The antibody covered a patch of strands, loops and a short helix on a peptidase S24/S26A/S26B/S26C domain-containing protein from Actinomycetes. The strands offered valines and a tryptophan among charged side chains, a neighbouring loop exposed its backbone and a leucine, and the helix presented an arginine.

Target sequence, possibly one domain of the protein: MRFFAARVSGPSMVPTLRSGDLILARRTTSARPGDVVVARFRSRPDLLVVKRVVRAEAGGWWLVSDNGLTSDDSRAYGVADVVGRVIARYWPSPRSVMRHKGTGVTEP

Starting antibody Fv: VH: QVQLQESGPGLVKPSETLSLTCAVSGHSITSDSNWGWIRQPPGRGLEWIGSIYRGGRTYTNPSLKSRATISVDTSKNQFSLKLNSVTAADTAVYYCARSSSDISFLAYWGQGTLVTVSS VL: DIQLTQSPSFLSASVGDRVTIICRASQGILGYLAWYQQKPGKAPKLLIYAASYLQSGVPSRFSGSGSGTEFTLTISSLQPEDFATYYCQQQFDKQQTFGQGTKVEIK

Every structure and outcome here was computed, and no binding was measured. Antibody residues are marked HC (heavy chain) or LC (light chain), and unmarked residues belong to the target. Numbering is sequential along each chain.

In the starting model, HC Tyr53, HC Arg57 and HC Tyr59 lay along the helix and its end, from Arg75 to Gly78. LC Tyr32 met the loop around Ser65, while LC Tyr49, LC Ala50 and LC Tyr53 gathered around Leu69. CDR-L3 faced the strands. Each variant was compared with the parent, meaning the best design up to that point, initially the starting Fv.

## Variant 1

HC p.Arg57Gly with LC p.Phe92Arg ranked far lower than the parent, and no reliable complex was predicted. HC Arg57, in CDR-H2, had rested against Ala76, Tyr77 and Gly78 and hydrogen-bonded to the Tyr77 backbone. LC Phe92, in CDR-L3, had covered Val54 and Val64. Glycine has no side chain to offer, and arginine brings charge to a nonpolar patch, so either edit could have been responsible.

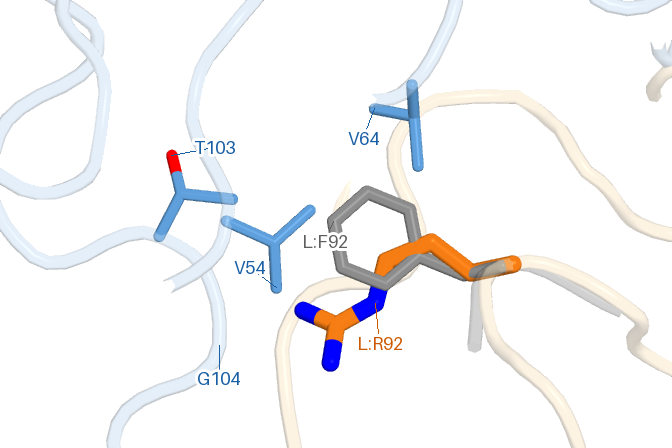
LC p.Phe92Arg near Val54 and Val64, with the old side chain gray, the new one orange and target residues blue. The close-ups each come from a single predicted structure, whose polar contacts are dashed; the description keeps to bonds found in a majority of the models.

## Variant 2

The adjacent CDR-L3 edits LC p.Phe92Tyr and LC p.Asp93Asn ranked far lower, leaving the binding pose uncertain. Tyrosine added a hydroxyl to the ring that had covered the valines. Asparagine kept roughly the shape of LC Asp93 but lacked the charge behind its salt bridge with Arg55. Both substitutions were conservative in size, which suggested that polarity and charge mattered here.

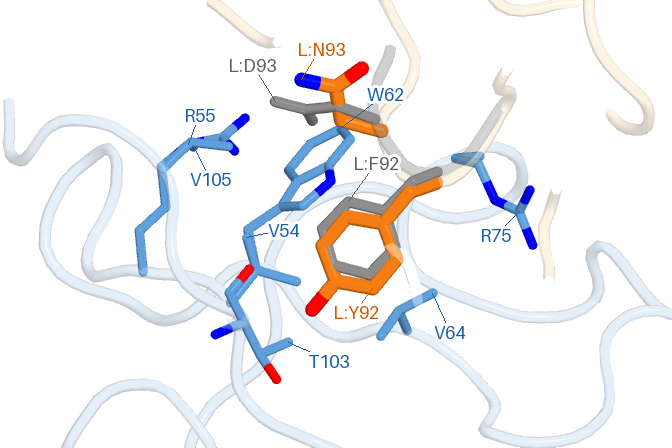
LC p.Phe92Tyr and LC p.Asp93Asn, laid onto the parent's pose, near Val54, Arg55 and Val64.

## Variant 3

Combining HC p.Tyr59Leu and LC p.Tyr53Phe gave a far lower rank. HC Tyr59, in CDR-H2, had leaned on Trp62 and Arg75 and hydrogen-bonded to the Arg75 backbone. Leucine, shorter and without a hydroxyl, only grazed those residues. In CDR-L2, LC Phe53 preserved the contact with Leu69, and elsewhere HC Tyr53 gained one with Ala76. The HC edit therefore seemed the likelier cause.

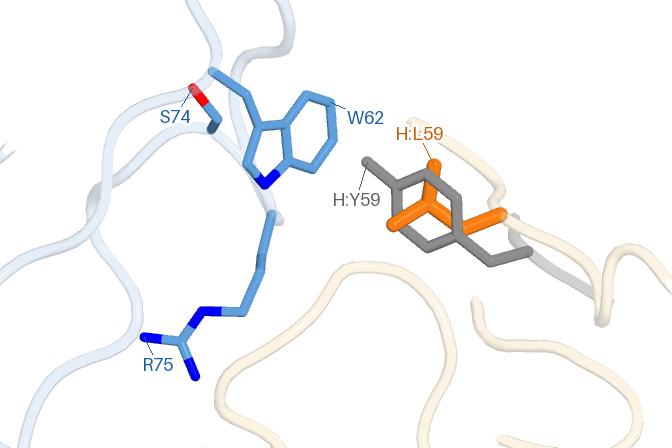
HC p.Tyr59Leu beside Trp62, Ser74 and Arg75.

## Variant 4

With HC p.Arg54Ile and LC p.Leu30Pro, the design ranked far lower and could not be placed with confidence. HC Arg54 (CDR-H2) had only brushed Ser71 and Ala76, and LC Leu30 (CDR-L1) had sat loosely by Val64, Asp66 and their neighbours. Such light contacts did not explain the drop. Proline restricts the backbone and might have distorted the loop carrying LC Tyr32.

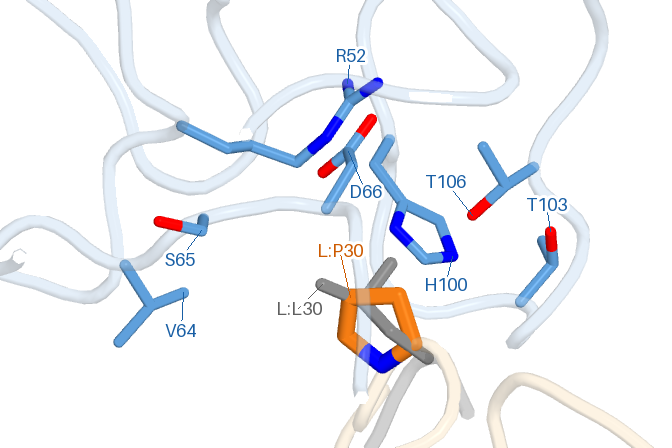
LC p.Leu30Pro near Arg52, Val64, Asp66 and His100.

## Variant 5

HC p.Ser104Thr and LC p.Asp93Ser together ranked lower. In CDR-H3, HC Ser104 had skimmed the loop from Gly68 to Ser71, and the slightly larger threonine settled against Ser71. LC Ser93, however, made no lasting contact where aspartate had paired with Arg55. The lost salt bridge probably outweighed the added packing.

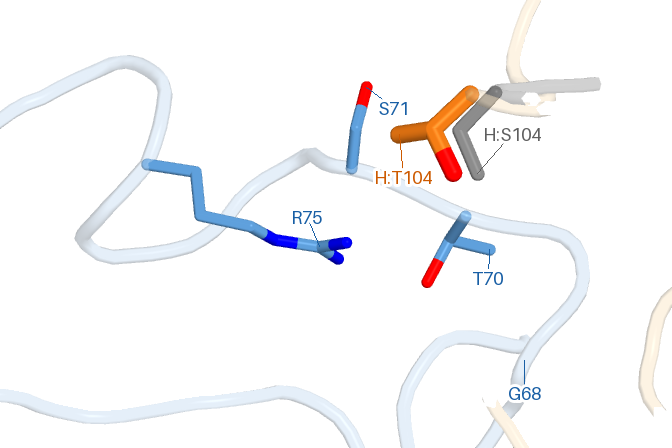
HC p.Ser104Thr beside Gly68, Thr70 and Ser71.

## Variant 6

The variant carrying HC p.Asp102Trp and LC p.Lys94His ranked far lower, with no dependable pose. HC Asp102, in CDR-H3, had made only glancing contact with Leu69. LC Lys94, in CDR-L3, had lain against Trp62 and formed a salt bridge with Glu57, despite the like charge of nearby Arg55. Histidine is shorter and mostly neutral, so it may have failed to replace lysine, although the bulky tryptophan could also have interfered.

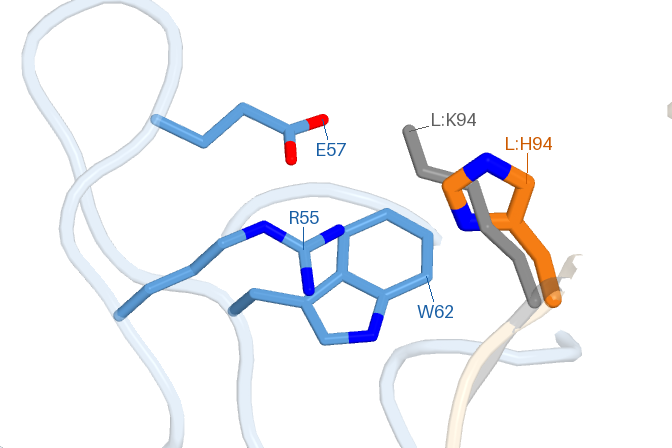
LC p.Lys94His near Arg55, Glu57 and Trp62.

## Variant 7

Introducing LC p.Gln91Lys and LC p.Phe92Asp into CDR-L3 sent the rank far lower, and the model found no convincing arrangement. LC Gln91 had hydrogen-bonded through its own backbone to Arg75, so lysine risked putting like charges together. Aspartate replaced the ring over Val54 and Val64 with a small carboxylate, which is costly to bury against hydrocarbon. Both were plausible causes.

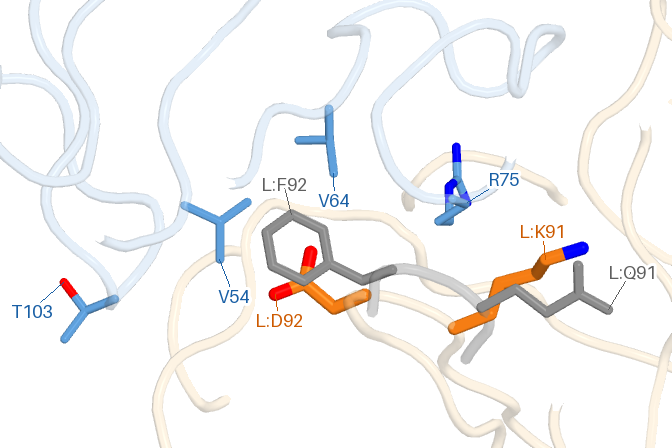
LC p.Gln91Lys and LC p.Phe92Asp near Val54, Val64 and Arg75.

## Variant 8

HC p.Arg54Lys with HC p.Asp102Ser ranked higher and became the parent, so both edits were carried forward. HC Lys54 reached Asp72, an acidic neighbour suited to its positive charge, whereas arginine had only brushed Ser71 and Ala76. HC Ser102 stayed as lightly engaged with Leu69 as aspartate had been. Elsewhere, LC Asp93 gained a hydrogen bond to Trp62. The benefit could not be assigned to either edit alone.

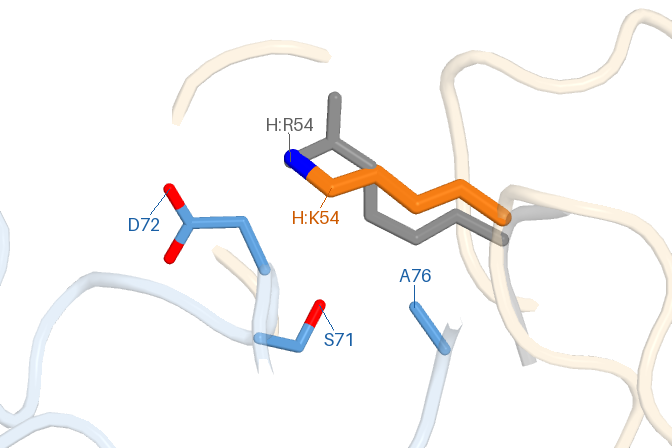
HC p.Arg54Lys beside Ser71, Asp72 and Ala76.

## Variant 9

Against the new parent, HC p.Ser104Lys plus LC p.Tyr32Leu ranked far lower. LC Tyr32, in CDR-L1, had nestled among Val64, Ser65, Asn67, Gly68 and Arg75, hydrogen-bonding to Arg75 and to the Ser65 and Asn67 backbones. Leucine kept only faint contact with this loop, and the bond from LC Asp93 to Trp62 also disappeared. HC Lys104 gained packing with Thr70 and a salt bridge with Asp73, and LC Leu30 engaged Arg52 and Asp66, but these apparently could not replace the tyrosine.

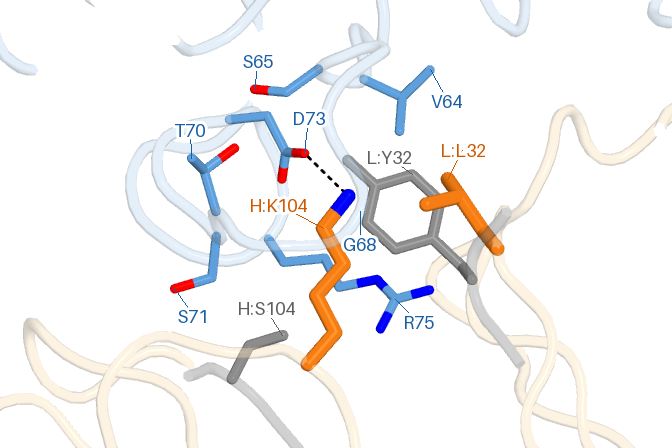
LC p.Tyr32Leu and HC p.Ser104Lys near Ser65, Gly68, Thr70, Asp73 and Arg75.

## Variant 10

HC p.Ser33Asp and LC p.Gln91Asn left the rank about level, and the parent was kept. HC position 33, in CDR-H1, had no persistent target contact with either side chain. LC Asn91 retained the hydrogen bond to Arg75. Because that bond came from the antibody's backbone, a shorter neutral amide could presumably support it just as well.

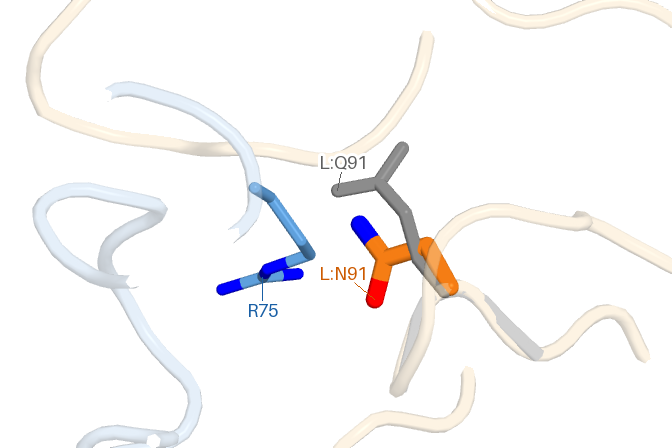
LC p.Gln91Asn beside Arg75.

## Variant 11

A lower rank followed LC p.Gly28Val and LC p.Tyr53Trp. In CDR-L1, valine pressed against Gly102, whereas glycine had skimmed Thr103 and Gly104. LC Trp53 still lay against Leu69, and HC Ser104 gained contact with Thr70. However, HC Arg57 lost its bond to the Tyr77 backbone, and LC Tyr32 no longer packed against Asn67. The added bulk may have shifted the fit across the interface.

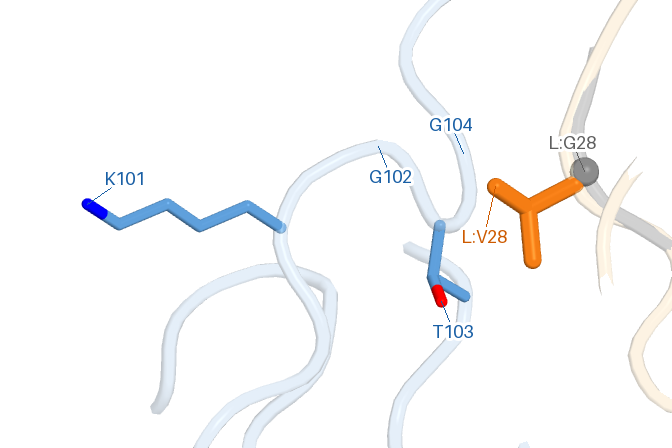
LC p.Gly28Val near Gly102, Thr103 and Gly104.

## Variant 12

Pairing HC p.Ser104Leu with LC p.Tyr32Ser produced a variant that ranked lower. HC Leu104 fitted against Thr70 and Ser71 and formed a backbone-to-backbone hydrogen bond with Leu69. LC Ser32 had a hydroxyl but lacked tyrosine's reach, retaining only slight contact with Gly68, and LC Tyr53 slipped off Leu69. Once more, gains in CDR-H3 seemed too small to offset the missing ring.

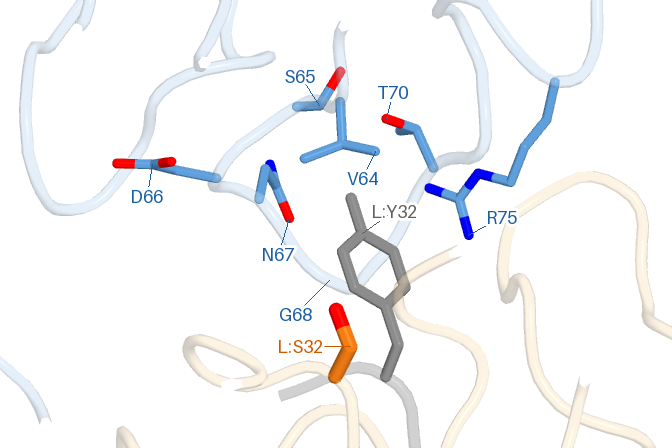
LC p.Tyr32Ser near Val64, Ser65, Asn67, Gly68 and Arg75.

## Variant 13

HC p.Tyr59Gln combined with LC p.Lys94Met ranked far lower, and its placement on the target was unresolved. Both original residues had rested on Trp62. HC Tyr59 had also bonded to the Ser74 and Arg75 backbones, and LC Lys94 had paired with Glu57. Glutamine can hydrogen-bond but has no ring, while methionine is long but uncharged, so each probably supplied only part of what was needed.

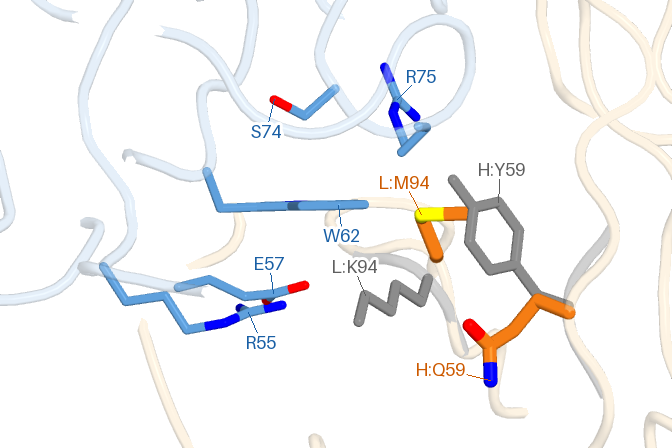
LC p.Lys94Met and HC p.Tyr59Gln, laid onto the parent's pose, near Glu57, Trp62 and Arg75.

## Variant 14

The design with HC p.Asp32Ala and LC p.Gln95His ranked higher, and both edits passed into the new parent. Neither position, in CDR-H1 and CDR-L3 respectively, held a steady target contact before or after. HC Ser104 nevertheless gained a hydrogen bond to the Leu69 backbone. LC Tyr32 let go of Asn67 and bonded to the Gly68 and Thr70 backbones, while LC Ala50 lost contact with Gly68. Any benefit was probably indirect, perhaps through loop shape or overall charge.

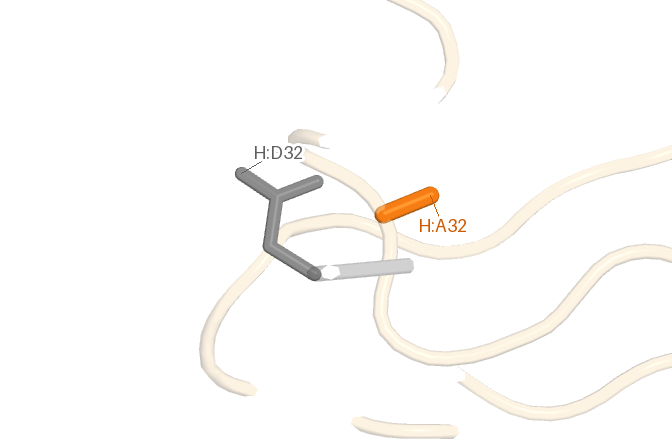
HC p.Asp32Ala, with no target residue close enough to be drawn.

## Variant 15

LC p.Leu30Lys and LC p.Phe92Tyr ranked far lower than this parent. LC Leu30 now lay against Val64 and Gly104, and lysine traded those contacts for a salt bridge with Asp66, close to the like-charged Arg52. LC Tyr92 still covered both valines, but LC Tyr32 lost its packing with Val64 and Ser65, and HC Ser104 lost its newly gained bond to Leu69. Added polarity around Val64 may have unsettled this nonpolar cluster.

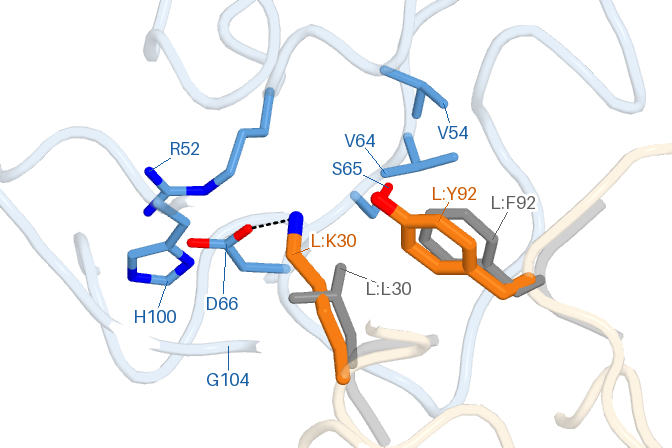
LC p.Leu30Lys and LC p.Phe92Tyr near Arg52, Val54, Val64 and Asp66.

## Variant 16

Editing CDR-H2 with HC p.Lys54Ile and HC p.Tyr59Asp gave a far lower rank and no trustworthy pose. HC Lys54 only grazed Ala76 in this parent, so it had little direct contact to lose. Aspartate lacked both the ring that HC Tyr59 had laid against Trp62 and its reach to the helix backbone. That loss seemed the likelier cause, although isoleucine at HC position 54 had also accompanied a large drop in variant 4.

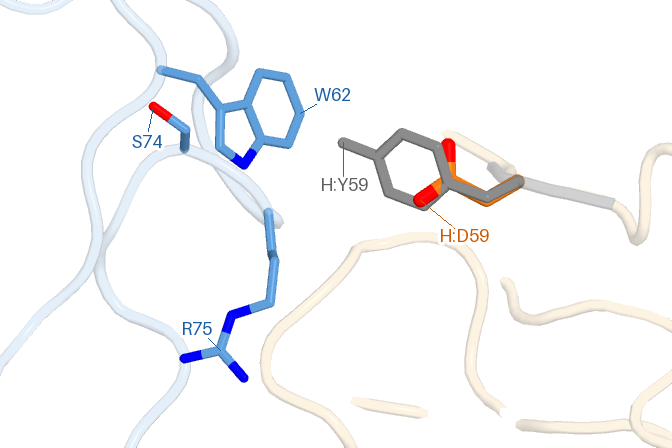
HC p.Tyr59Asp, laid onto the parent's pose, near Trp62, Ser74 and Arg75.

## The resulting design

Variant 14 was the best overall. It ranked far higher than the starting Fv and had a confidently predicted interface. It carried HC p.Asp32Ala, HC p.Arg54Lys, HC p.Asp102Ser and LC p.Gln95His, all at the margins of the contact surface or outside it.

Final sequence: VH: QVQLQESGPGLVKPSETLSLTCAVSGHSITSASNWGWIRQPPGRGLEWIGSIYKGGRTYTNPSLKSRATISVDTSKNQFSLKLNSVTAADTAVYYCARSSSSISFLAYWGQGTLVTVSS VL: DIQLTQSPSFLSASVGDRVTIICRASQGILGYLAWYQQKPGKAPKLLIYAASYLQSGVPSRFSGSGSGTEFTLTISSLQPEDFATYYCQQQFDKHQTFGQGTKVEIK

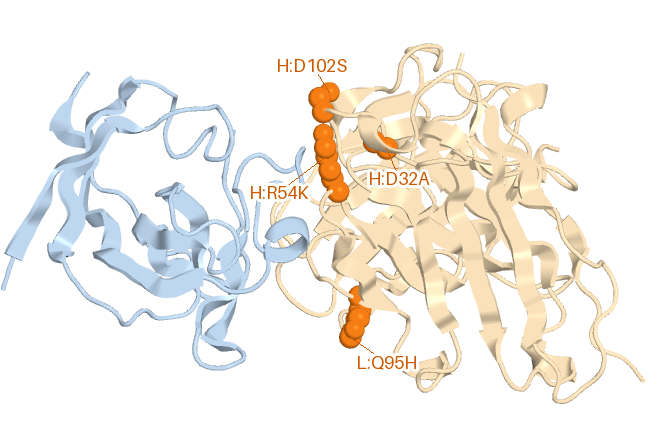
The whole final complex, with the target pale blue, the antibody pale orange and side chains that differ from the start as orange spheres.

## What the target wanted

Because edits came in pairs, the preference at any single position remained an inference. The predictions favored tyrosines at LC 32 and HC 59, where a ring could pack while its hydroxyl reached exposed backbone in the Ser65 to Thr70 loop or the helix. They also favored HC Arg57 at the helix end, and aromatic cover from HC Tyr53 over Arg75 and from LC Tyr49 and LC Tyr53 over Leu69.

On the strands, the preferred pattern was nonpolar LC Phe92 and LC Leu30 around Val64, acidic LC Asp93 opposite Arg55, and long, basic LC Lys94 across Trp62 toward Glu57. LC 91 tolerated either neutral amide.

The predictions argued against replacing the central tyrosines, neutralizing the CDR-L3 salt bridges, or bringing polar groups to the valine patch. Extra contacts from larger residues at HC 104 or LC 28 did not make up for losses elsewhere. The favored designs kept the central side chains intact and made modest changes around them.